Nanobody edits against a Micromonosporaceae heavy-metal-associated domain-containing protein

Target, possibly one domain of the full protein: MHEAVTYHLIVSGLSGVLDAVSVNDTLQGLPGVHHAHTSARTGRCVVDADPTTCDPQQLATALTIAGYPTEVEHP

Starting nanobody (VHH): QVQLQESGGGLVQAGGSLRLSCAASGSSFSLYDMDWDRQAPGKQRELVATIATSGNAYYADSVKGRFTISRDNAKNTVYLQMNSLKPEDTAVYYCNATRLSPRYPEEDYWGQGTQVTVSS

Predicted starting complex, target first:
Amino acid sequence: MHEAVTYHLIVSGLSGVLDAVSVNDTLQGLPGVHHAHTSARTGRCVVDADPTTCDPQQLATALTIAGYPTEVEHP
Amino acid sequence: QVQLQESGGGLVQAGGSLRLSCAASGSSFSLYDMDWDRQAPGKQRELVATIATSGNAYYADSVKGRFTISRDNAKNTVYLQMNSLKPEDTAVYYCNATRLSPRYPEEDYWGQGTQVTVSS
Repeated sequence: MHEAVTYHLIVSGLSGVLDAVSVNDTLQGLPGVHHAHTSARTGRCVVDADPTTCDPQQLATALTIAGYPTEVEHP
Repeated sequence: QVQLQESGGGLVQAGGSLRLSCAASGSSFSLYDMDWDRQAPGKQRELVATIATSGNAYYADSVKGRFTISRDNAKNTVYLQMNSLKPEDTAVYYCNATRLSPRYPEEDYWGQGTQVTVSS
């Protein structure tokens, strides 16, 4: 049984709550993503994902391509 | 559950420095991302700096290179060192503690704010 992990991302280019919704929708459409939450105020994004299917750099790349420059936040 | 109290605001001349402190009380300070936001009269509140539980810090472009956010988990305190202050930095500065969860509602606590006034 796979244990989910939480990935942390920093998202730029958010102008309001509609952008945060778009980021969440983009992430939740990607393989291995279970849940996502994005703060429009801070740009912080947390993602529950299956680590065997989902790589955090792929998440950051997908968001950057969608118009939201994104970095993976490492511990 | 978390109470925040800012201090260190005041009047300072342009080019000067101030250090803001935010003391947290309540449980589990180390679990929260901490932010400083500011609001000038007639303007929207804006993020100034944020520091993760890991200690990684991120800044608004308008303050990069001039402001430094830091945290001391042993003292339950977050700081904002503000250098090379400009009149446009004049605002009420608010401390925030946030805990994000992918599955549960965000926890979000605000201080009452401290005034920073930068004279030209």

The site lies on the target's strands and nearby loops. Target Arg41 forms salt bridges with binder Asp35 and Asp37, and target Arg44 with binder Asp33. The binder's CDR3 loop covers target His35, His37 and Val46, while CDR2 reaches target Ile10 and Glu73 through Pro75. Numbering is sequential along each chain.

All structures and outcomes here are predictions, with no binding measurements behind them. Each design edits the template, the best binder so far, initially the starting nanobody.

Design 1 combines p.Ile51Glu in CDR2 with p.Glu106His in CDR3. Ile51 only grazes target Arg44, and Glu106 hydrogen-bonds to target His37. Predicted affinity falls sharply. No reliable pose emerges, so contacts cannot show which edit is responsible.

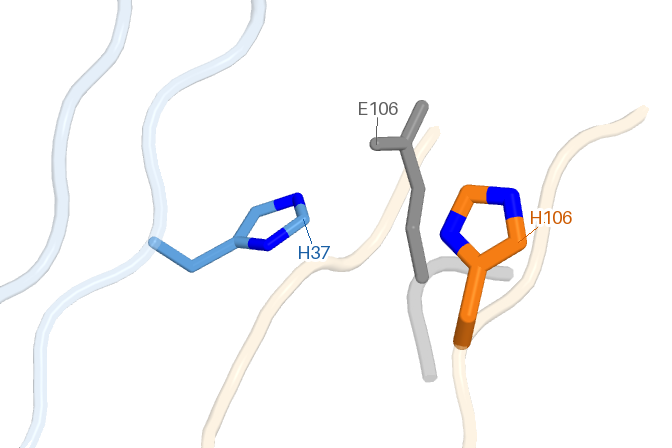
Edit p.Glu106His overlaid on the template's pose near target His37, with the old side chain gray, the new orange and the target blue. Here and below, any dashes link polar atoms that lie close in one sampled model; the description keeps to bonds found in a majority of the models.

Design 2 makes p.Asn56Ile in CDR2 and p.Glu106Tyr. Asn56 rests against target Glu73 and hydrogen-bonds to the target's His74 backbone; Glu106 bonds to target His37. This is expected to be a much weaker binder. Ile56 shifts to target Pro75, and Tyr106 bonds to target Ser39. Isoleucine's inability to keep the His74 bond may contribute.

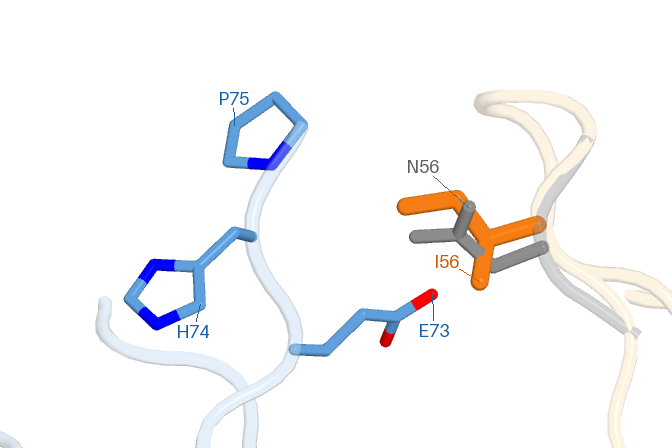
Edit p.Asn56Ile with target Glu73, His74 and Pro75.

Design 3 alters CDR3 with p.Leu100Tyr and p.Pro102Gly. Leu100 lies against target His37, Ser39, Arg44 and Val46, and Pro102 against target His35 and Val46 through Asp48. The pair is computed to be very unfavorable. The pose is uncertain, but tyrosine may crowd the site and glycine may loosen the loop.

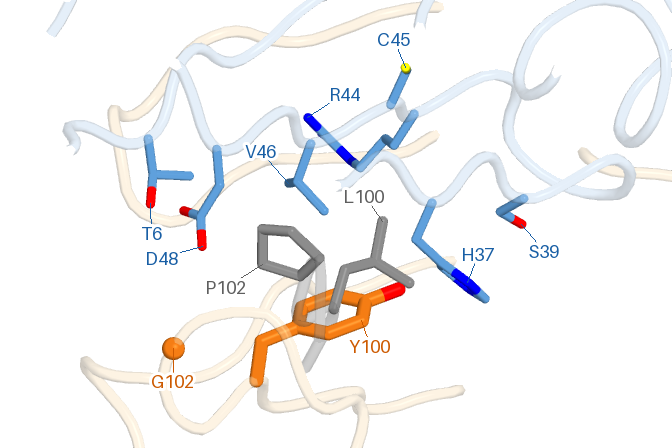
Edits p.Leu100Tyr and p.Pro102Gly overlaid on the template's pose near target His37, Arg44, Val46 and Asp48.

Design 4 introduces p.Tyr58Arg in CDR2 and p.Arg103Tyr in CDR3. Tyr58 touches target Ile10, and Arg103 target His35. Predicted affinity rises, and this becomes the template. Arg58 keeps the Ile10 contact and hydrogen-bonds to the target's Thr42 backbone, despite the like charge of target Arg44 nearby. Tyr103 keeps the His35 contact and adds packing and a hydrogen bond with target Asp48. Either new bond could explain the gain.

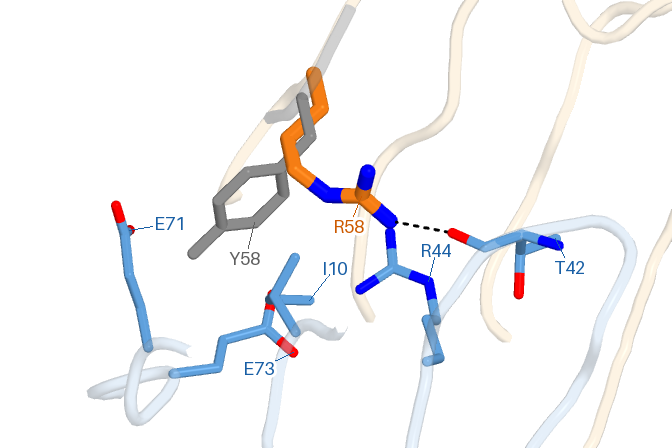
Edit p.Tyr58Arg with target Ile10, Thr42 and Arg44.

Design 5 carries p.Thr98Ser and p.Glu106Tyr in CDR3, where the old residues hydrogen-bond to target Arg41 and His37, respectively. The edits are predicted to be helpful, and both are kept. Ser98 scarcely reaches Arg41 and binder Asp108 loses a salt bridge to it, but Tyr106 now bonds to that arginine and leans on target Ser39. Binder Leu100 and Ser101 gain contacts with His37, suggesting a better-seated loop.

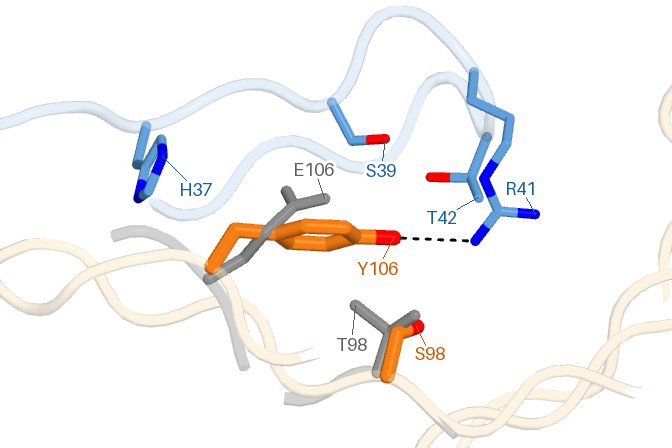
Edits p.Glu106Tyr and p.Thr98Ser with target His37, Ser39 and Arg41.

Design 6 pairs p.Asp33Gln in CDR1 with p.Asn96Asp in CDR3. Asp33 has its salt bridge to target Arg44, and Asn96 hydrogen-bonds to target Arg41. A far weaker binder is expected. It cannot be placed with confidence, though losing the charge opposite Arg44 is a plausible cause.

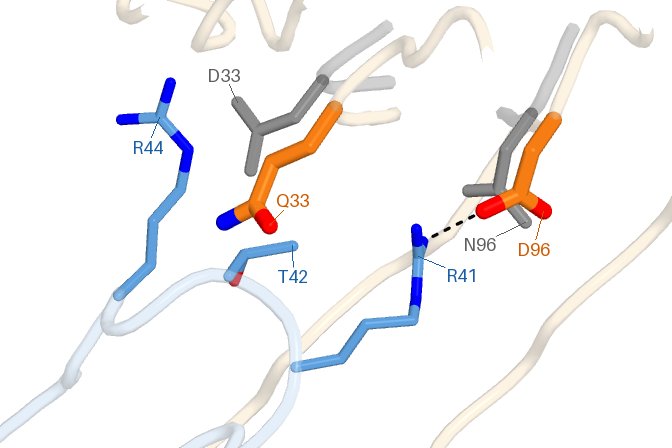
Edits p.Asp33Gln and p.Asn96Asp with target Arg41, Thr42 and Arg44.

Design 7 makes p.Asp33Asn and p.Tyr106Arg. Asp33 pairs with target Arg44, while Tyr106 meets target Ser39 and Arg41. Predicted affinity falls steeply. Asn33 still touches Arg44 but forms no salt bridge, and Arg106 moves to target His37. Both edits make the binder more positive, which probably suits an arginine-bearing site poorly.

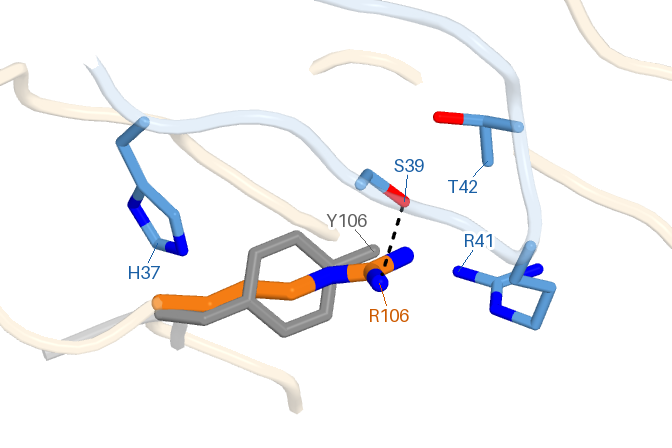
Edit p.Tyr106Arg with target His37, Ser39 and Arg41.

Design 8 brings p.Arg58His and p.Ser101Ala. Arg58 contacts target Ile10 and Thr42, and Ser101 makes a backbone hydrogen bond with target His37. The edits are predicted to be harmless, with no clear gain, so the template stays. His58 remains on Ile10 and bonds to target Glu73, perhaps an even trade for Thr42. Ala101 retains the backbone bond, which needs no hydroxyl.

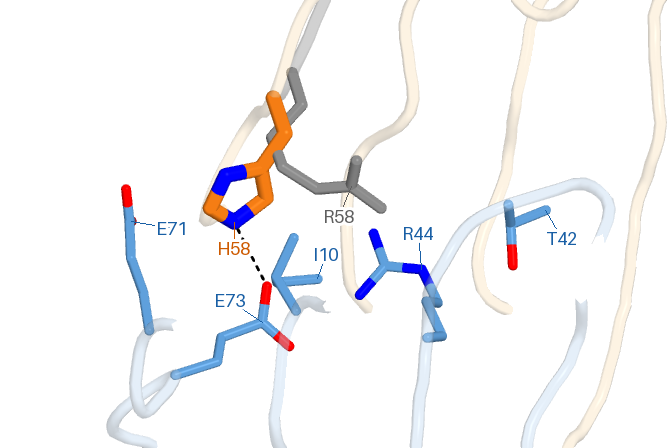
Edit p.Arg58His with target Ile10, Thr42 and Glu73.

Design 9 applies p.Leu100Ser and p.Asp108Glu to CDR3. Leu100 spans target His37, Thr38 and Arg44 through Val46; Asp108 hardly meets target Arg41. The change is computed to be strongly unfavorable. Glu108 gains a salt bridge to Arg41, but Ser100 reaches only Val46, and binder Ser101 and Tyr104 lose their backbone bonds to His37. Leucine's nonpolar bulk may hold the loop against the strands.

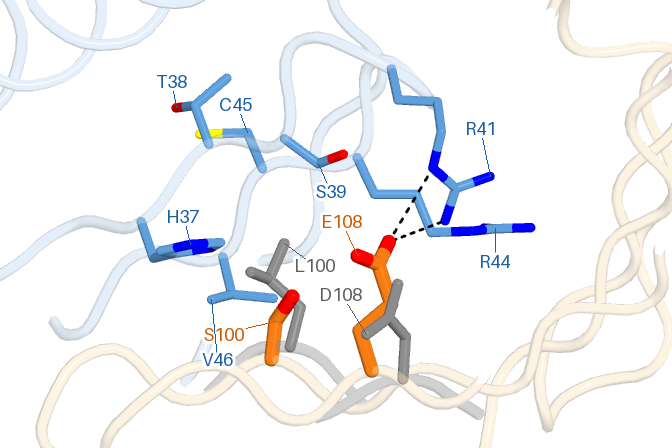
Edits p.Leu100Ser and p.Asp108Glu with target His37, Arg41 and Val46.

Design 10 combines p.Asp33Tyr with p.Ser54Thr in CDR2. Asp33 bridges to target Arg44, and Ser54 sits against target Pro75. The pair is predicted to be very harmful. Tyr33 lies on Arg44 and hydrogen-bonds to target His8, while Thr54 has no lasting contact. The new bond apparently cannot replace the salt bridge and the Pro75 packing.

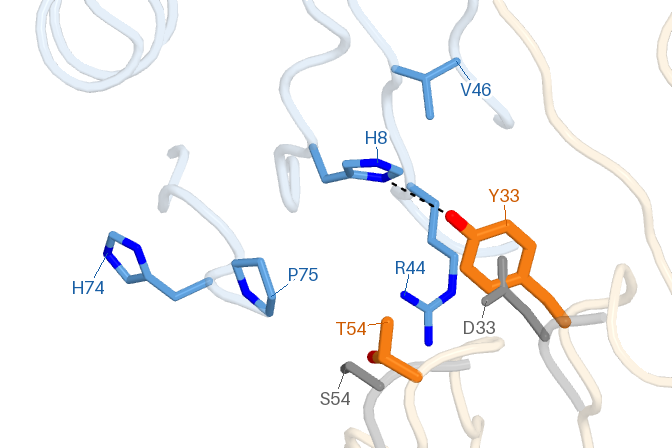
Edits p.Asp33Tyr and p.Ser54Thr with target His8, Arg44 and Pro75.

Design 11 makes p.Ser101Thr and p.Tyr104Ala, at CDR3 residues that each form a backbone hydrogen bond with target His37. It is expected to be a stronger binder and becomes the template. Both bonds persist, and binder Pro102 gains contact with target Thr6. The new side chains add no contacts that explain the gain, so they may act through loop shape.

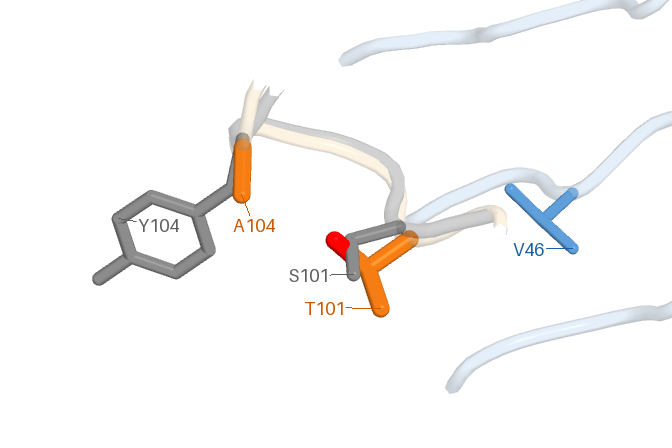
Edits p.Ser101Thr and p.Tyr104Ala with target Val46.

Design 12 joins p.Asp33Asn to p.Arg58Ala. Asp33 pairs with target Arg44, and Arg58 engages target Ile10 and Thr42. There is a large fall in predicted affinity. With no dependable pose, one can only suspect that removing the acid, shortening the arginine, or both, undermines docking.

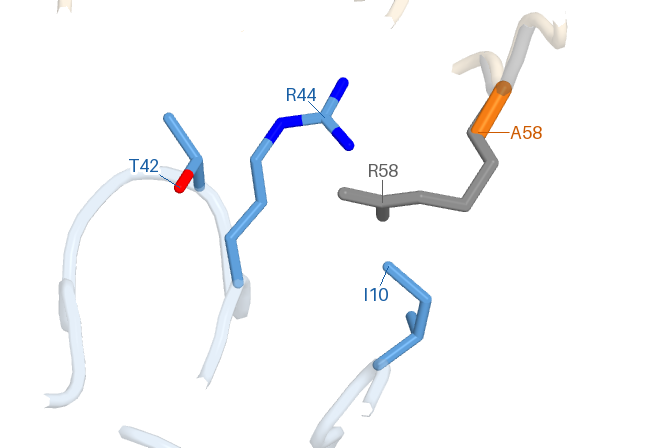
Edit p.Arg58Ala overlaid on the template's pose near target Ile10, Thr42 and Arg44.

Design 13 introduces p.Asn56Ser and p.Pro102Phe. Asn56 bonds to target His74; Pro102 nestles against target Thr6, Val46 and Asp48, with a backbone bond to target His35. The result is computed to be highly unfavorable. Ser56 loses its bond. Phe102 spreads across the strands, but binder Tyr103 loses His35 and Asp48, so the larger ring may displace its neighbor.

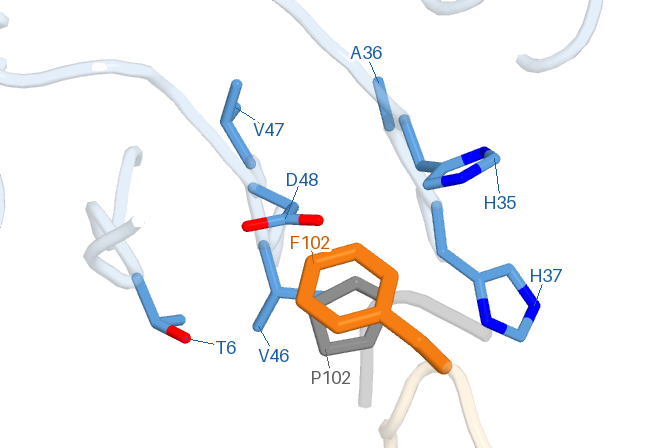
Edit p.Pro102Phe with target Thr6, His35, Val46 and Asp48.

Design 14 carries p.Thr50Val in CDR2 and p.Thr101Ile. Thr50 hydrogen-bonds to target Arg44, and Thr101 has the backbone bond with target His37. Predicted affinity falls. Ile101 keeps its bond, whereas Val50 drops out of stable contact. Valine resembles threonine in shape, making the missing hydroxyl at position 50 a likely cause.

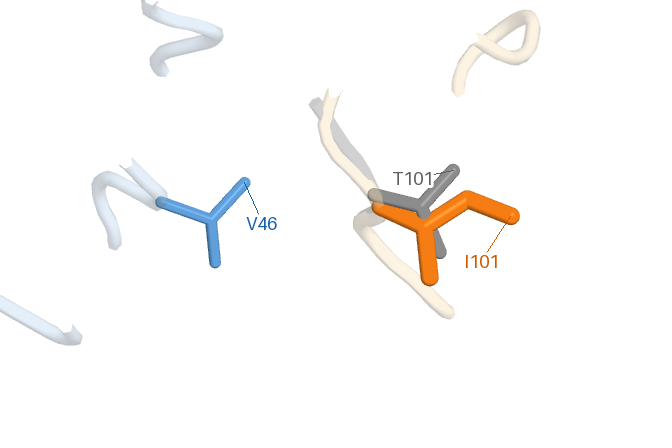
Edit p.Thr101Ile with target Val46.

Design 15 makes p.Leu100Ile and p.Ala104Gly. Leu100 covers target His37 and Arg44 through Val46, and Ala104 has a backbone bond with His37. Predicted affinity is about unchanged, and neither edit is kept. Ile100 covers target His37, Thr38, Ser39 and Val46, and Gly104 preserves the bond. An aliphatic side chain of leucine's size seems to serve similarly.

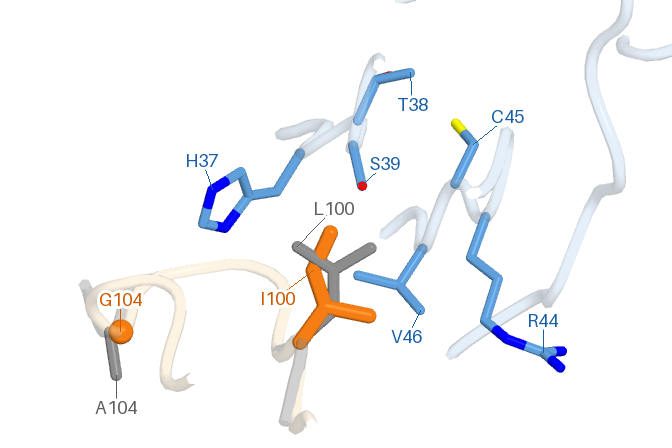
Edits p.Leu100Ile and p.Ala104Gly with target His37, Thr38, Ser39 and Val46.

Design 16 pairs p.Asn56Ile with p.Leu100Phe. Asn56 bonds to target His74, and Leu100 sits across the target's strands. This is expected to be a much weaker binder. Ile56 lies along target Glu73 through Pro75 without the bond. Phe100 stays on the strands, but binder Thr101 and Ala104 lose their bonds to target His37, suggesting that the ring pushes the loop away.

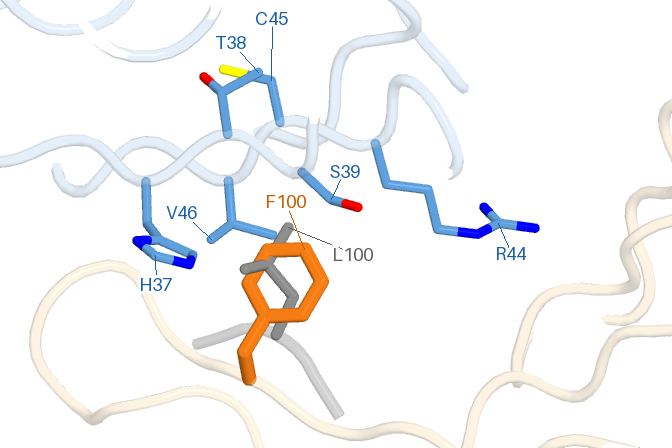
Edit p.Leu100Phe with target His37, Ser39, Arg44 and Val46.

Design 17 combines p.Asp35Val in CDR1 with p.Pro102Ile. Asp35 forms a salt bridge with target Arg41, and Pro102 meets target Thr6, His35, Val46 and Asp48. The edits are predicted to be severely harmful. Val35 merely rests on Arg41, Ile102 loses Thr6 and the His35 backbone bond, and CDR2 contacts rearrange. Lost charge pairing and lost proline rigidity could both matter.

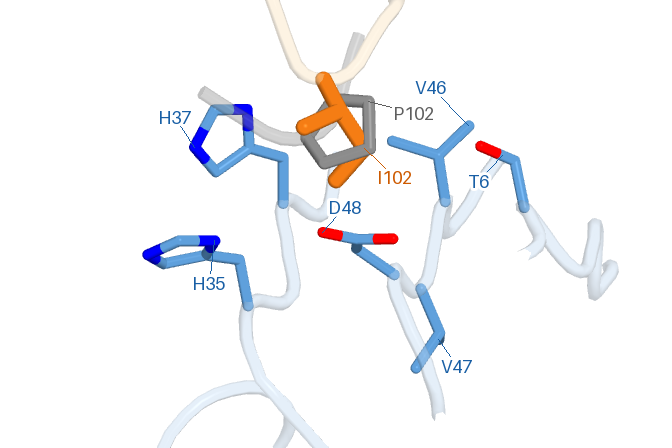
Edit p.Pro102Ile with target Thr6, His35, Val46 and Asp48.

Design 18 makes p.Asp33Ser and p.Asp108Ser. Asp33 pairs with target Arg44, while Asp108 only brushes target Arg41. Predicted affinity falls a long way. Ser33 touches Arg44 without a salt bridge, and Ser108 remains marginal, which points to position 33 as the likelier cause.

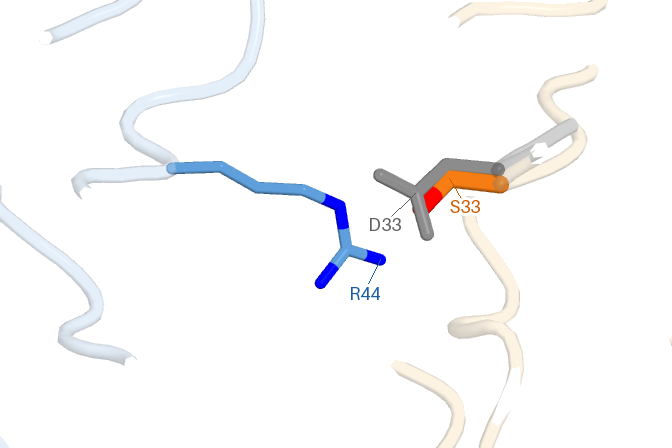
Edit p.Asp33Ser with target Arg44.

The best overall is design 11, expected to be a far stronger binder than the start, with a confidently predicted interface. It carries p.Tyr58Arg, p.Thr98Ser, p.Ser101Thr, p.Arg103Tyr, p.Tyr104Ala and p.Glu106Tyr.

Its sequence: QVQLQESGGGLVQAGGSLRLSCAASGSSFSLYDMDWDRQAPGKQRELVATIATSGNARYADSVKGRFTISRDNAKNTVYLQMNSLKPEDTAVYYCNASRLTPYAPYEDYWGQGTQVTVSS

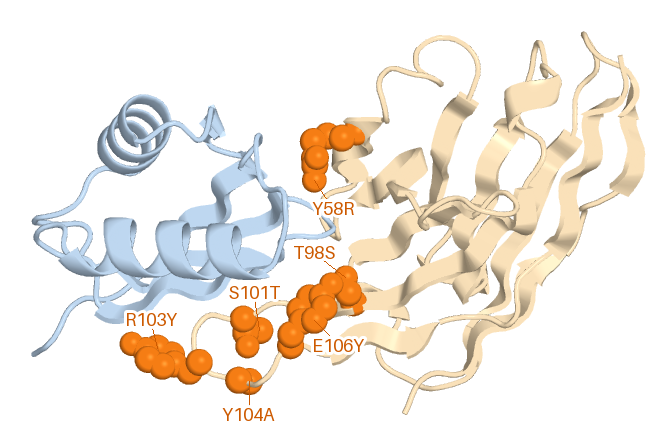
The final complex, target pale blue and binder pale orange, with side chains that differ from the start as orange spheres.

The predictions favor a binder that meets the target's arginines with acids and hydrogen-bonding groups, although paired edits leave individual contributions uncertain. Binder Asp33 and Thr50 serve target Arg44, while binder Asp35, Asp37, Asn96, Tyr106 and Trp110 surround target Arg41. In CDR2, they favor Asn56 for its bond to target His74, and arginine or histidine at 58 to combine packing on target Ile10 with a hydrogen bond.

In CDR3, they favor leucine or isoleucine at 100, proline at 102, and Tyr103 against target His35 and Asp48. Binder positions 101 and 104 hold target His37 through backbone bonds and accept small side chains. The changes to avoid, by these predictions, are neutralizing binder positions 33 or 35, removing the hydrogen bonds at 50 or 56, replacing Pro102, and putting serine or an aromatic ring at 100.